# A nanobody against a bacterial thioredoxin family protein

The surface this nanobody covers on its target, a bacterial thioredoxin family protein, is made of two helical segments and the loops beside them. It mixes exposed nonpolar side chains with small polar residues and backbone available for hydrogen bonding.

Target sequence: MAPKSGAAIQVMGTGCASCHTLLENTQEAVRSLGLNVDVEYVQDMATIAGYGVMSLPALVVHGKVVSTGKVLKPAQIEALLKDGKE

Starting nanobody: QVQLQESGGGLVQAGDSLRLSCAASGRISDLPGAGWFRQAPGKEREFVAASERGNEYADSVKGRFTISRNNAKNTVYLQMNSLKPEDTAVYYCVALIRNYDYDDDHPVYYFYWGQGTQVTVSS

This is the structural model for those sequences.
């Protein structure tokens, strides 16, 4: 089955360089915040299209698309993760 | 801009074949993947087939449907054989496309969807 598990933090991409950079930066941000979650990298069109994502690379947090078409730096991702309720 | 134009839908009998086509036009620098989804009345849209690095199919269509691409024409096809009433749906083409206006240091890809083409299979 190609669809992902619904992990708390997902990076969606085509496997291009910018998509991998976003993945690495997201992993760094998660680690810097001390969050005990894995970042899932989703490449399959069926899954990505099902989320309604319109551009890649994308960052999805708890099933909500929080960024598309950008390679965020770790500090930017940390800010997005903190803005969730704190 | 980029547009996707679907064709090939219609009304057929169970056991028949249809071939759907989807031509992408406009400013396209890269088309790494394309595929087909379908939506039957009263159901959610579901995956049918995709062609990216290889071909992938929903279990319900494996062995009956074949996806292919003509990269020179930016066209994707869905050959649908041994059609069943359960295949009745609106079929949507989807393509993942990069156009020429983007920063090469941060390539961005967009999903484009066709308008849909009706396939009806009577028993």
């Amino acid at each position: 089955m190609a669809p992902k598990s619904g992990a708390a933090i997902q990076v969606m991409g085509t496997g291009c360089a910018s998509c991998h950079t976003l993945l690495e930066n997201t992993q760094e941000a998660v680690r810097s915040l001390g969050l005990n979650v894995d970042v899932e990298y989703v490449q399959d069109m069926a899954t990505i299209a099902g989320y309604g994502v319109m551009s890649l690379p994308a960052l999805v947090v708890h099933g909500k698309v929080v960024s598309t078409g950008k390679v965020l730096k770790p500090a930017q991702i940390e800010a997005l993760l903190k803005d969730g309720k704190e | 801009q980029v547009q996707l134009q679907e064709s090939g839908g219609g009304l057929v009998q169970a056991g028949d074949s249809l071939r759907l086509s989807c031509a992408a036009s406009g400013r396209i620098s890269d088309l790494p993947g394309a595929g087909w989804f379908r939506q039957a009345p009263g159901k959610e849209r579901e995956f049918v087939a995709a062609s990216e690095r290889g071909n992938e199919y929903a279990d319900s269509v494996k062995g009956r449907f074949t996806i292919s691409r003509n990269n020179a024409k930016n066209t994707v096809y869905l050959q649908m054989n041994s059609l069943k009433p359960e295949d009745t749906a609106v079929y949507y083409c989807v393509a993942l496309i990069r156009n020429y206006d983007y920063d090469d240091d941060h390539p961005v890809y967009y999903f484009y969807w066709g308008q849909g083409t009706q396939v009806t299979v009577s028993s």

Residues are numbered sequentially along each chain, not by an antibody scheme. Every structure and effect on binding described here comes from computation rather than experiment. Each variant is built on the template, the best design so far, and compared with it.

## CDR3 along the target's loops

Y to R at position 110 has no appreciable predicted effect on binding. In CDR3, Y110 rests against the target's S55, whereas arginine only grazes M54 and S55, and the binder's P107 stops packing on the target's S18. The aromatic contact appears dispensable, but the template keeps tyrosine.

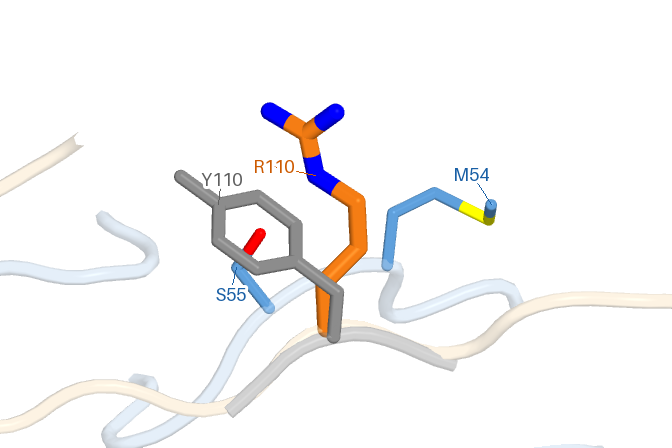
Y to R at position 110 beside the target's M54 and S55, with the old side chain gray, the new one orange and target residues blue. Throughout, dashed lines are the polar contacts of just the one model drawn; some don't hold up in repeat predictions, and the text doesn't count them.

V to W at position 108 yields a binder predicted to grip less firmly than the template. Both side chains lie against the target's G69, but with tryptophan the binder's H106 and P107 lose their packing on the target's V71 and S18. The large ring may displace this stretch of CDR3, and valine stays.

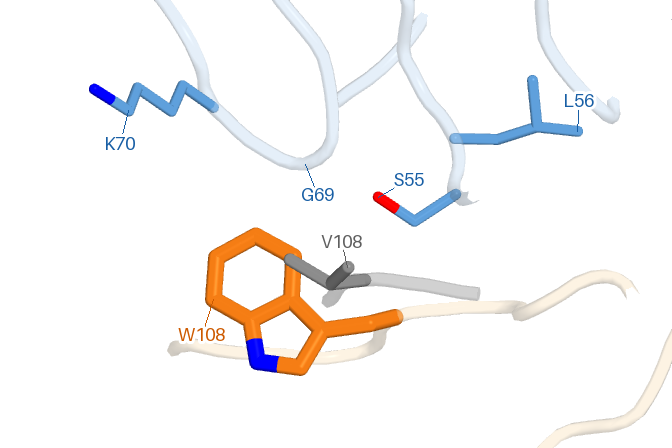
V to W at position 108, with the target's S55, L56, G69 and K70.

F to M at position 111 is expected to come out ahead of the template. This CDR3 phenylalanine touches the target's M45, I48, V53, M54 and L56. Methionine settles against I48, A49 and M54, keeping the backbone hydrogen bond to M54. Elsewhere, the binder's A50 and L96 gain contact with the target's M45, and its E52 with D44, while its E56 no longer sits close to the like-charged D44. A slimmer, flexible side chain may let the surrounding surfaces fit better. M111 enters the template.

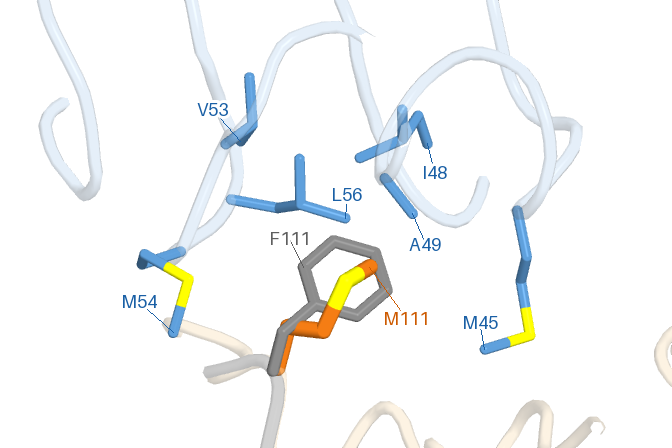
F to M at position 111 among the target's M45, I48, A49, V53, M54 and L56.

## Around the target's M45 and T14

With L to S at position 96, the modelled complex seems far more loosely bound. L96, in CDR3, bridges the target's M45 and L56. Serine hardly reaches them, and the binder's Y109 loses contact with the target's T14. A small polar group probably leaves a gap in the nonpolar packing, so leucine remains.

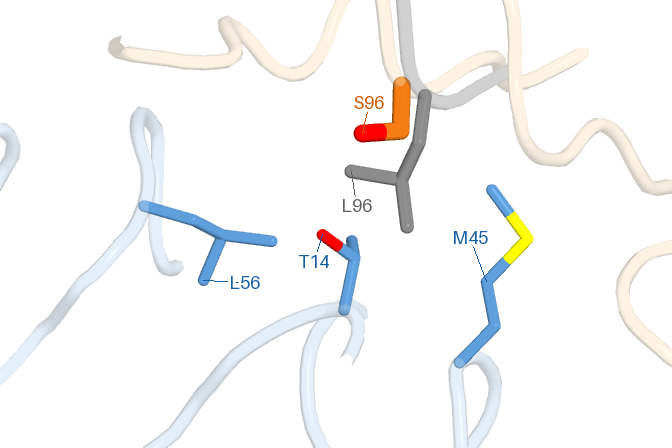
L to S at position 96, with the target's T14, M45 and L56.

From what the model says, V to F at position 94 likely diminishes binding. At the base of CDR3, valine contacts the target's M45, and phenylalanine reaches A49 as well. However, the binder's A50 loses M45, its E52 loses both the contact with D44 and a hydrogen bond to the M45 backbone, and its E56 again approaches D44. The added bulk seems to push CDR2 out of place. Valine is retained.

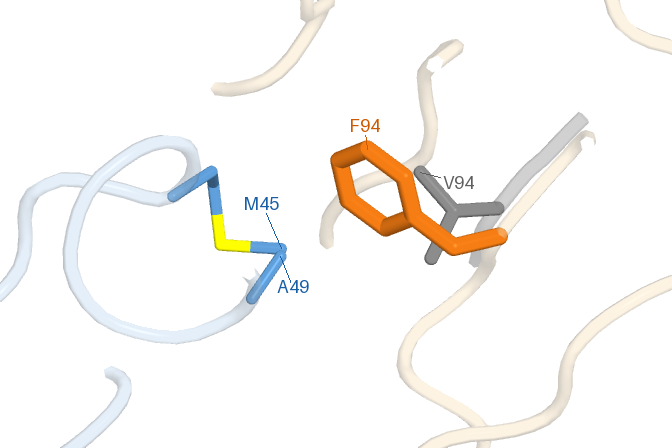
V to F at position 94, with the target's M45 and A49.

P to N at position 32 is predicted to be unfavorable and is dropped. Both residues sit in CDR1 against the target's T14, so the contacts do not explain the result. Proline may help hold the loop's shape.

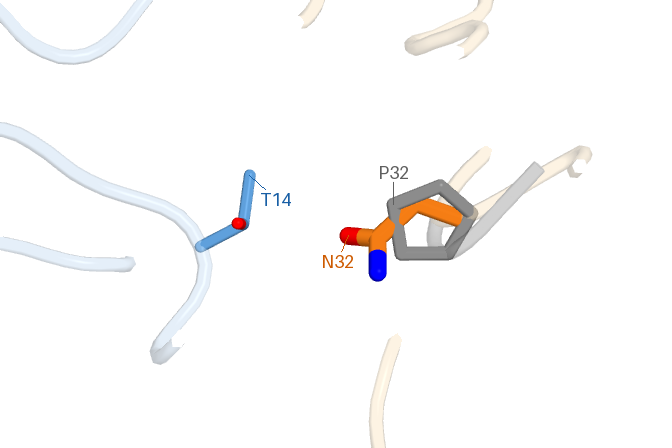
P to N at position 32 next to the target's T14.

R to K at position 53 with L to N at position 96 gives a much weaker predicted grip. In the template, R53 of CDR2 leans on the target's Q43, and L96 on M45 and L56. The variant has no reliable modelled placement, so its contacts are unknown. A polar residue at 96 is suspect, given the serine result, but lysine may contribute too. Neither is kept.

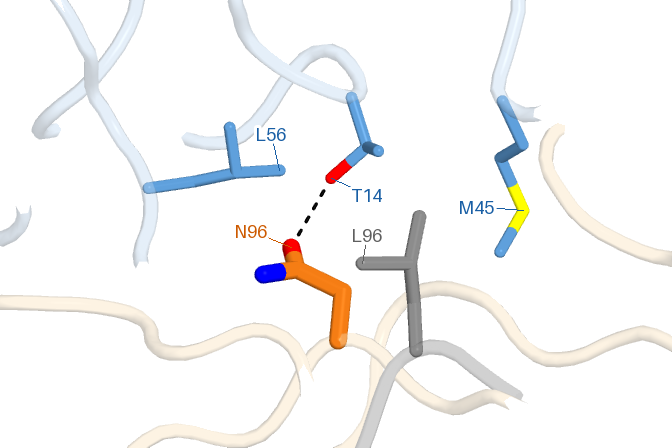
L to N at position 96, with the target's T14, M45 and L56.

A to L at position 34 with E to D at position 52 should, by the calculation, outperform the template. Residue 34, in CDR1, only brushes the target's M45 in either form. In CDR2, aspartate keeps glutamate's packing on M45 and its hydrogen bond to that backbone, but no longer touches the target's D44. The shorter acid may ease repulsion, although the two mutations cannot be credited separately. Both join the template.

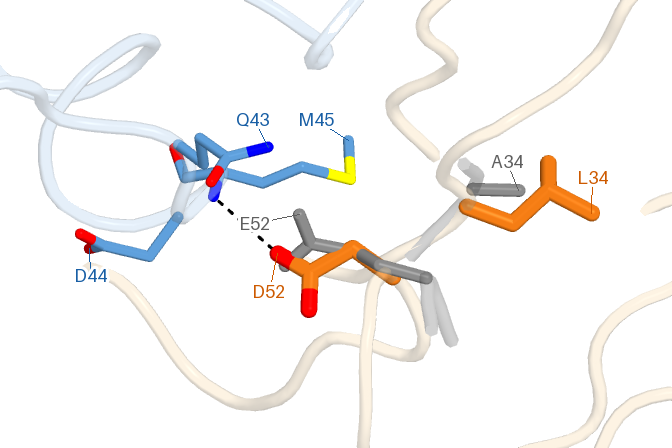
E to D at position 52 and A to L at position 34, with the target's Q43, D44 and M45.

With L to V at position 96 and Y to H at position 109, the predicted complex is much looser. Valine still touches the target's M45 but falls short of L56. Histidine preserves tyrosine's contacts with the target's T14 and C16 and its backbone hydrogen bond to L56. The framework's W113 also loses contact with the target's M54. Shortening residue 96 is a plausible cause, though histidine is not cleared, and both mutations are discarded.

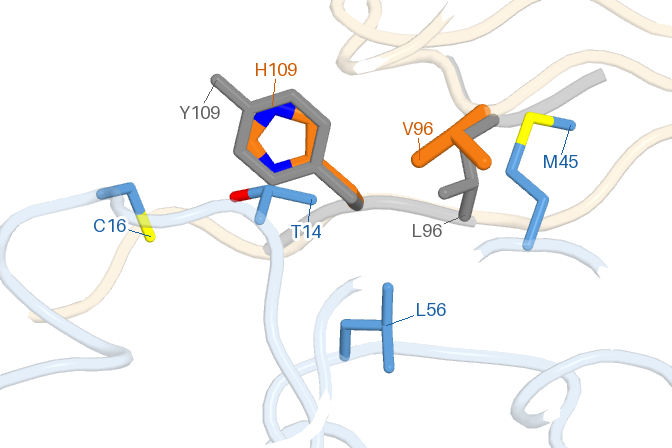
Y to H at position 109 and L to V at position 96, with the target's T14, C16, M45 and L56.

## The nonpolar patch and the loop beside S18

The model suggests that M to Y at position 111 greatly diminishes binding. Methionine nestles against the target's I48, A49 and M54, while the tyrosine variant cannot be positioned with confidence. Phenylalanine does fit here, so the extra hydroxyl may be too bulky or too polar. Methionine stays.

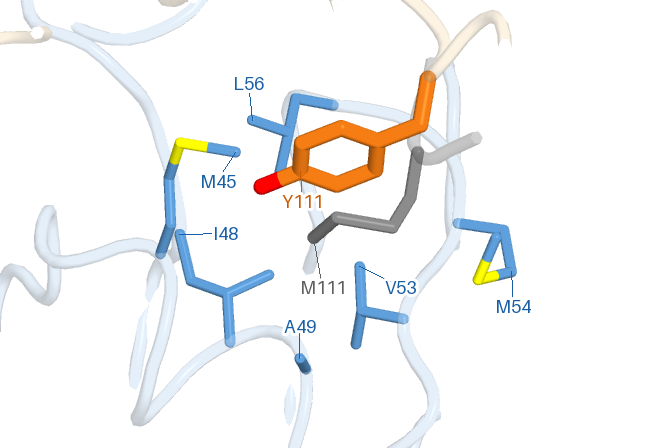
M to Y at position 111 among the target's M45, I48, A49, V53, M54 and L56.

P to A at position 107 is computed to be favorable. Alanine gives up proline's packing on the target's S18 but keeps the backbone hydrogen bond to it. The binder's H106 leaves the target's V71, while its D104 gains a backbone-to-backbone hydrogen bond with S18. Removing the ring may free CDR3 to make that bond. A107 is carried forward.

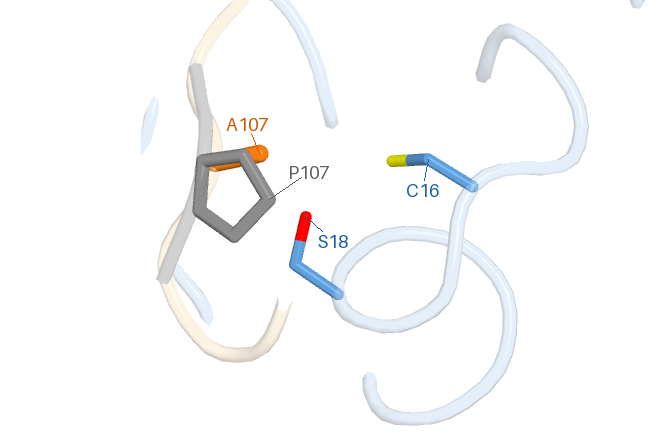
P to A at position 107, with the target's C16 and S18.

G to P at position 35 yields a binder expected to hold the target far less firmly. This CDR1 glycine makes only marginal contact with the target's M45, and no dependable complex emerges with proline. Proline restricts the backbone and lacks an amide hydrogen, so it may disturb the nanobody's own fold. Glycine is kept.

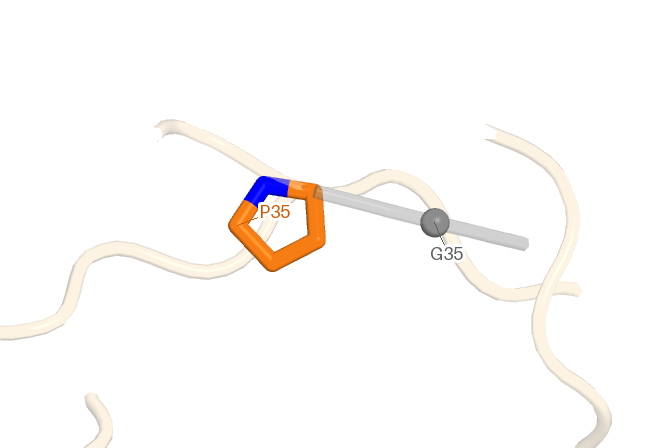
G to P at position 35, with no target residue near enough to be drawn.

M to W at position 111 is predicted to fall far behind the template. Where methionine fits against the target's I48, A49 and M54, tryptophan leaves the binding arrangement uncertain. Together with the tyrosine result, this suggests a site with limited room, and M111 remains.

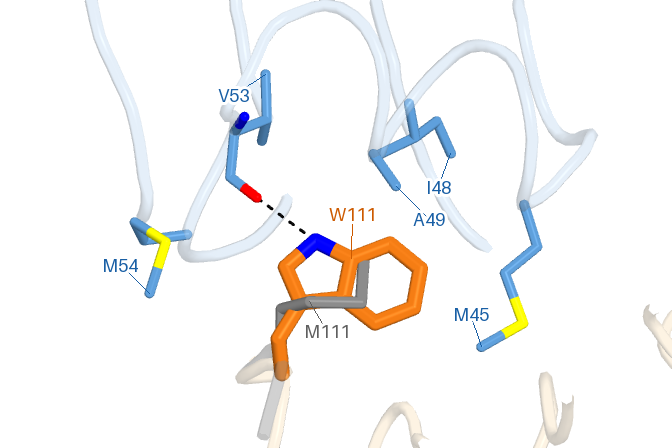
M to W at position 111 among the target's M45, I48, A49, V53 and M54.

## The rim near the target's S18 and Q43

With L to A at position 34 and A to P at position 107, both reversions, the modelled complex seems more loosely bound. Residue 34 still only skims the target's M45. Proline packs against the target's C16 and S18, but the binder's D104 loses its hydrogen bond to S18, and its A50 loses contact with M45. This agrees with the earlier preference for alanine at 107, though position 34 may share responsibility. The template is unchanged.

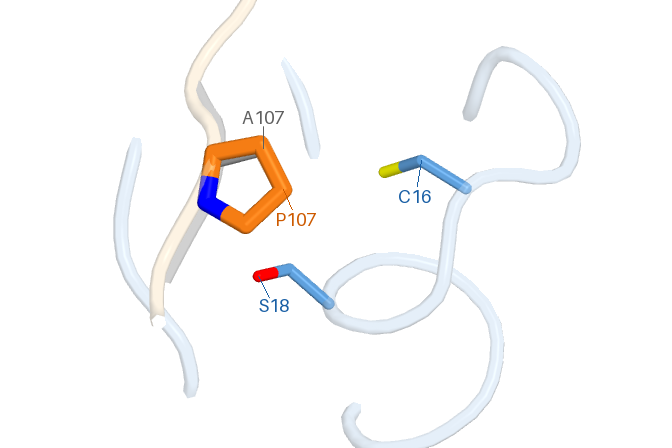
A to P at position 107, with the target's C16 and S18.

According to the model, L to A at position 34 with H to N at position 106 likely leaves binding about the same. Before and after, residue 34 scarcely meets the target's M45, and residue 106, in CDR3, scarcely meets S18. Unless their effects cancel, neither side chain matters much. The template keeps L34 and H106.

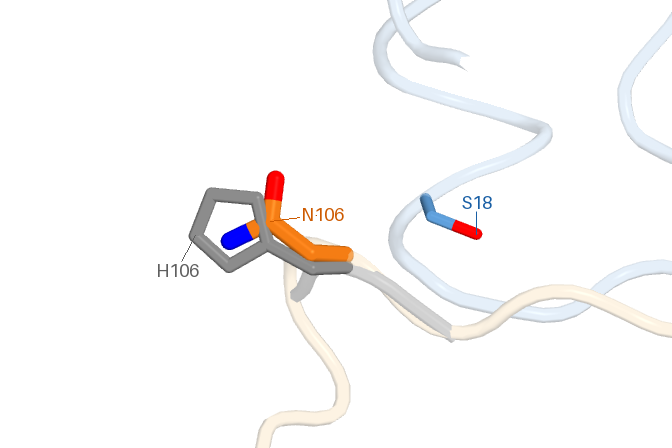
H to N at position 106 near the target's S18.

R to H at position 53 with H to S at position 106 is unfavorable in the prediction. Histidine at 53 retains arginine's contact with the target's Q43 and adds a hydrogen bond to it, while serine at 106 stays at the fringe of S18. These contacts do not account for the decline, and neither mutation is adopted.

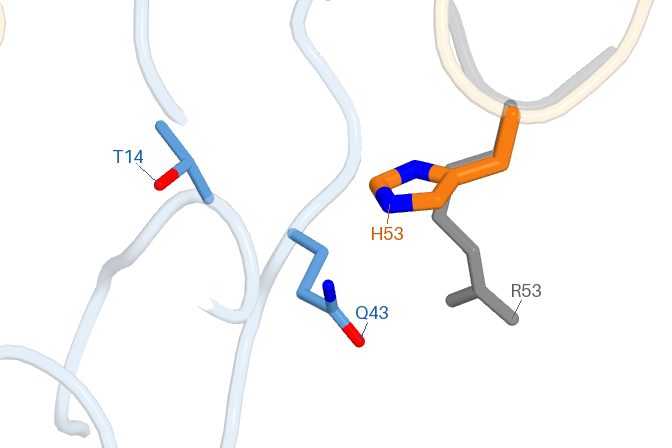
R to H at position 53, with the target's T14 and Q43.

## The whole interface

The best design carries A to L at position 34, E to D at position 52, P to A at position 107 and M in place of F at position 111. It is predicted to bind far better than the starting nanobody, with a confidently modelled interface.

Final nanobody: QVQLQESGGGLVQAGDSLRLSCAASGRISDLPGLGWFRQAPGKEREFVAASDRGNEYADSVKGRFTISRNNAKNTVYLQMNSLKPEDTAVYYCVALIRNYDYDDDHAVYYMYWGQGTQVTVSS

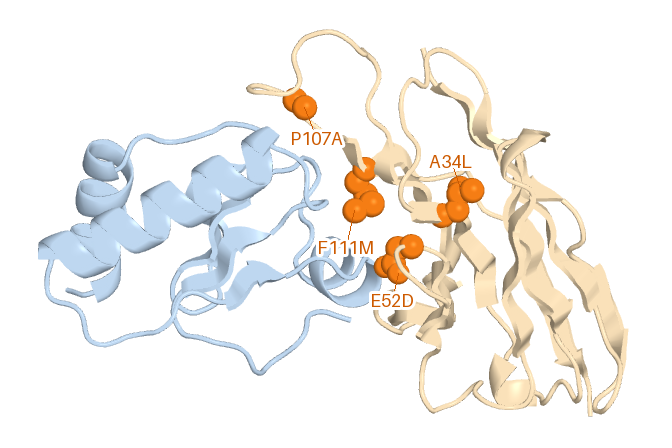
The final complex, with the target pale blue, the binder pale orange and side chains that differ from the start as orange spheres.

The predictions favor closely fitted nonpolar side chains over the target's M45, I48, A49, M54 and L56. On the binder, that means flexible methionine at 111, leucine at 96 to span M45 and L56, and compact valine at 94, with the framework's F37, F47 and W113 alongside.

Hydrogen bonds surround this packing. The binder's Y109 and M111 pair with the backbone of the target's L56 and M54, its D52 reaches the backbone of M45, and its D104 and A107 anchor at S18. The models prefer alanine to proline at 107, and possibly the shorter acid at 52, near the target's D44. They also favor keeping the binder's P32 and G35, while positions 34, 106 and 110 appear more tolerant.

The predictions argue against large aromatic rings at 94, 108 and 111, shorter or polar residues at 96, and proline at 35. On this surface, an added contact seems to be of little value when it costs the neighboring residues their fit.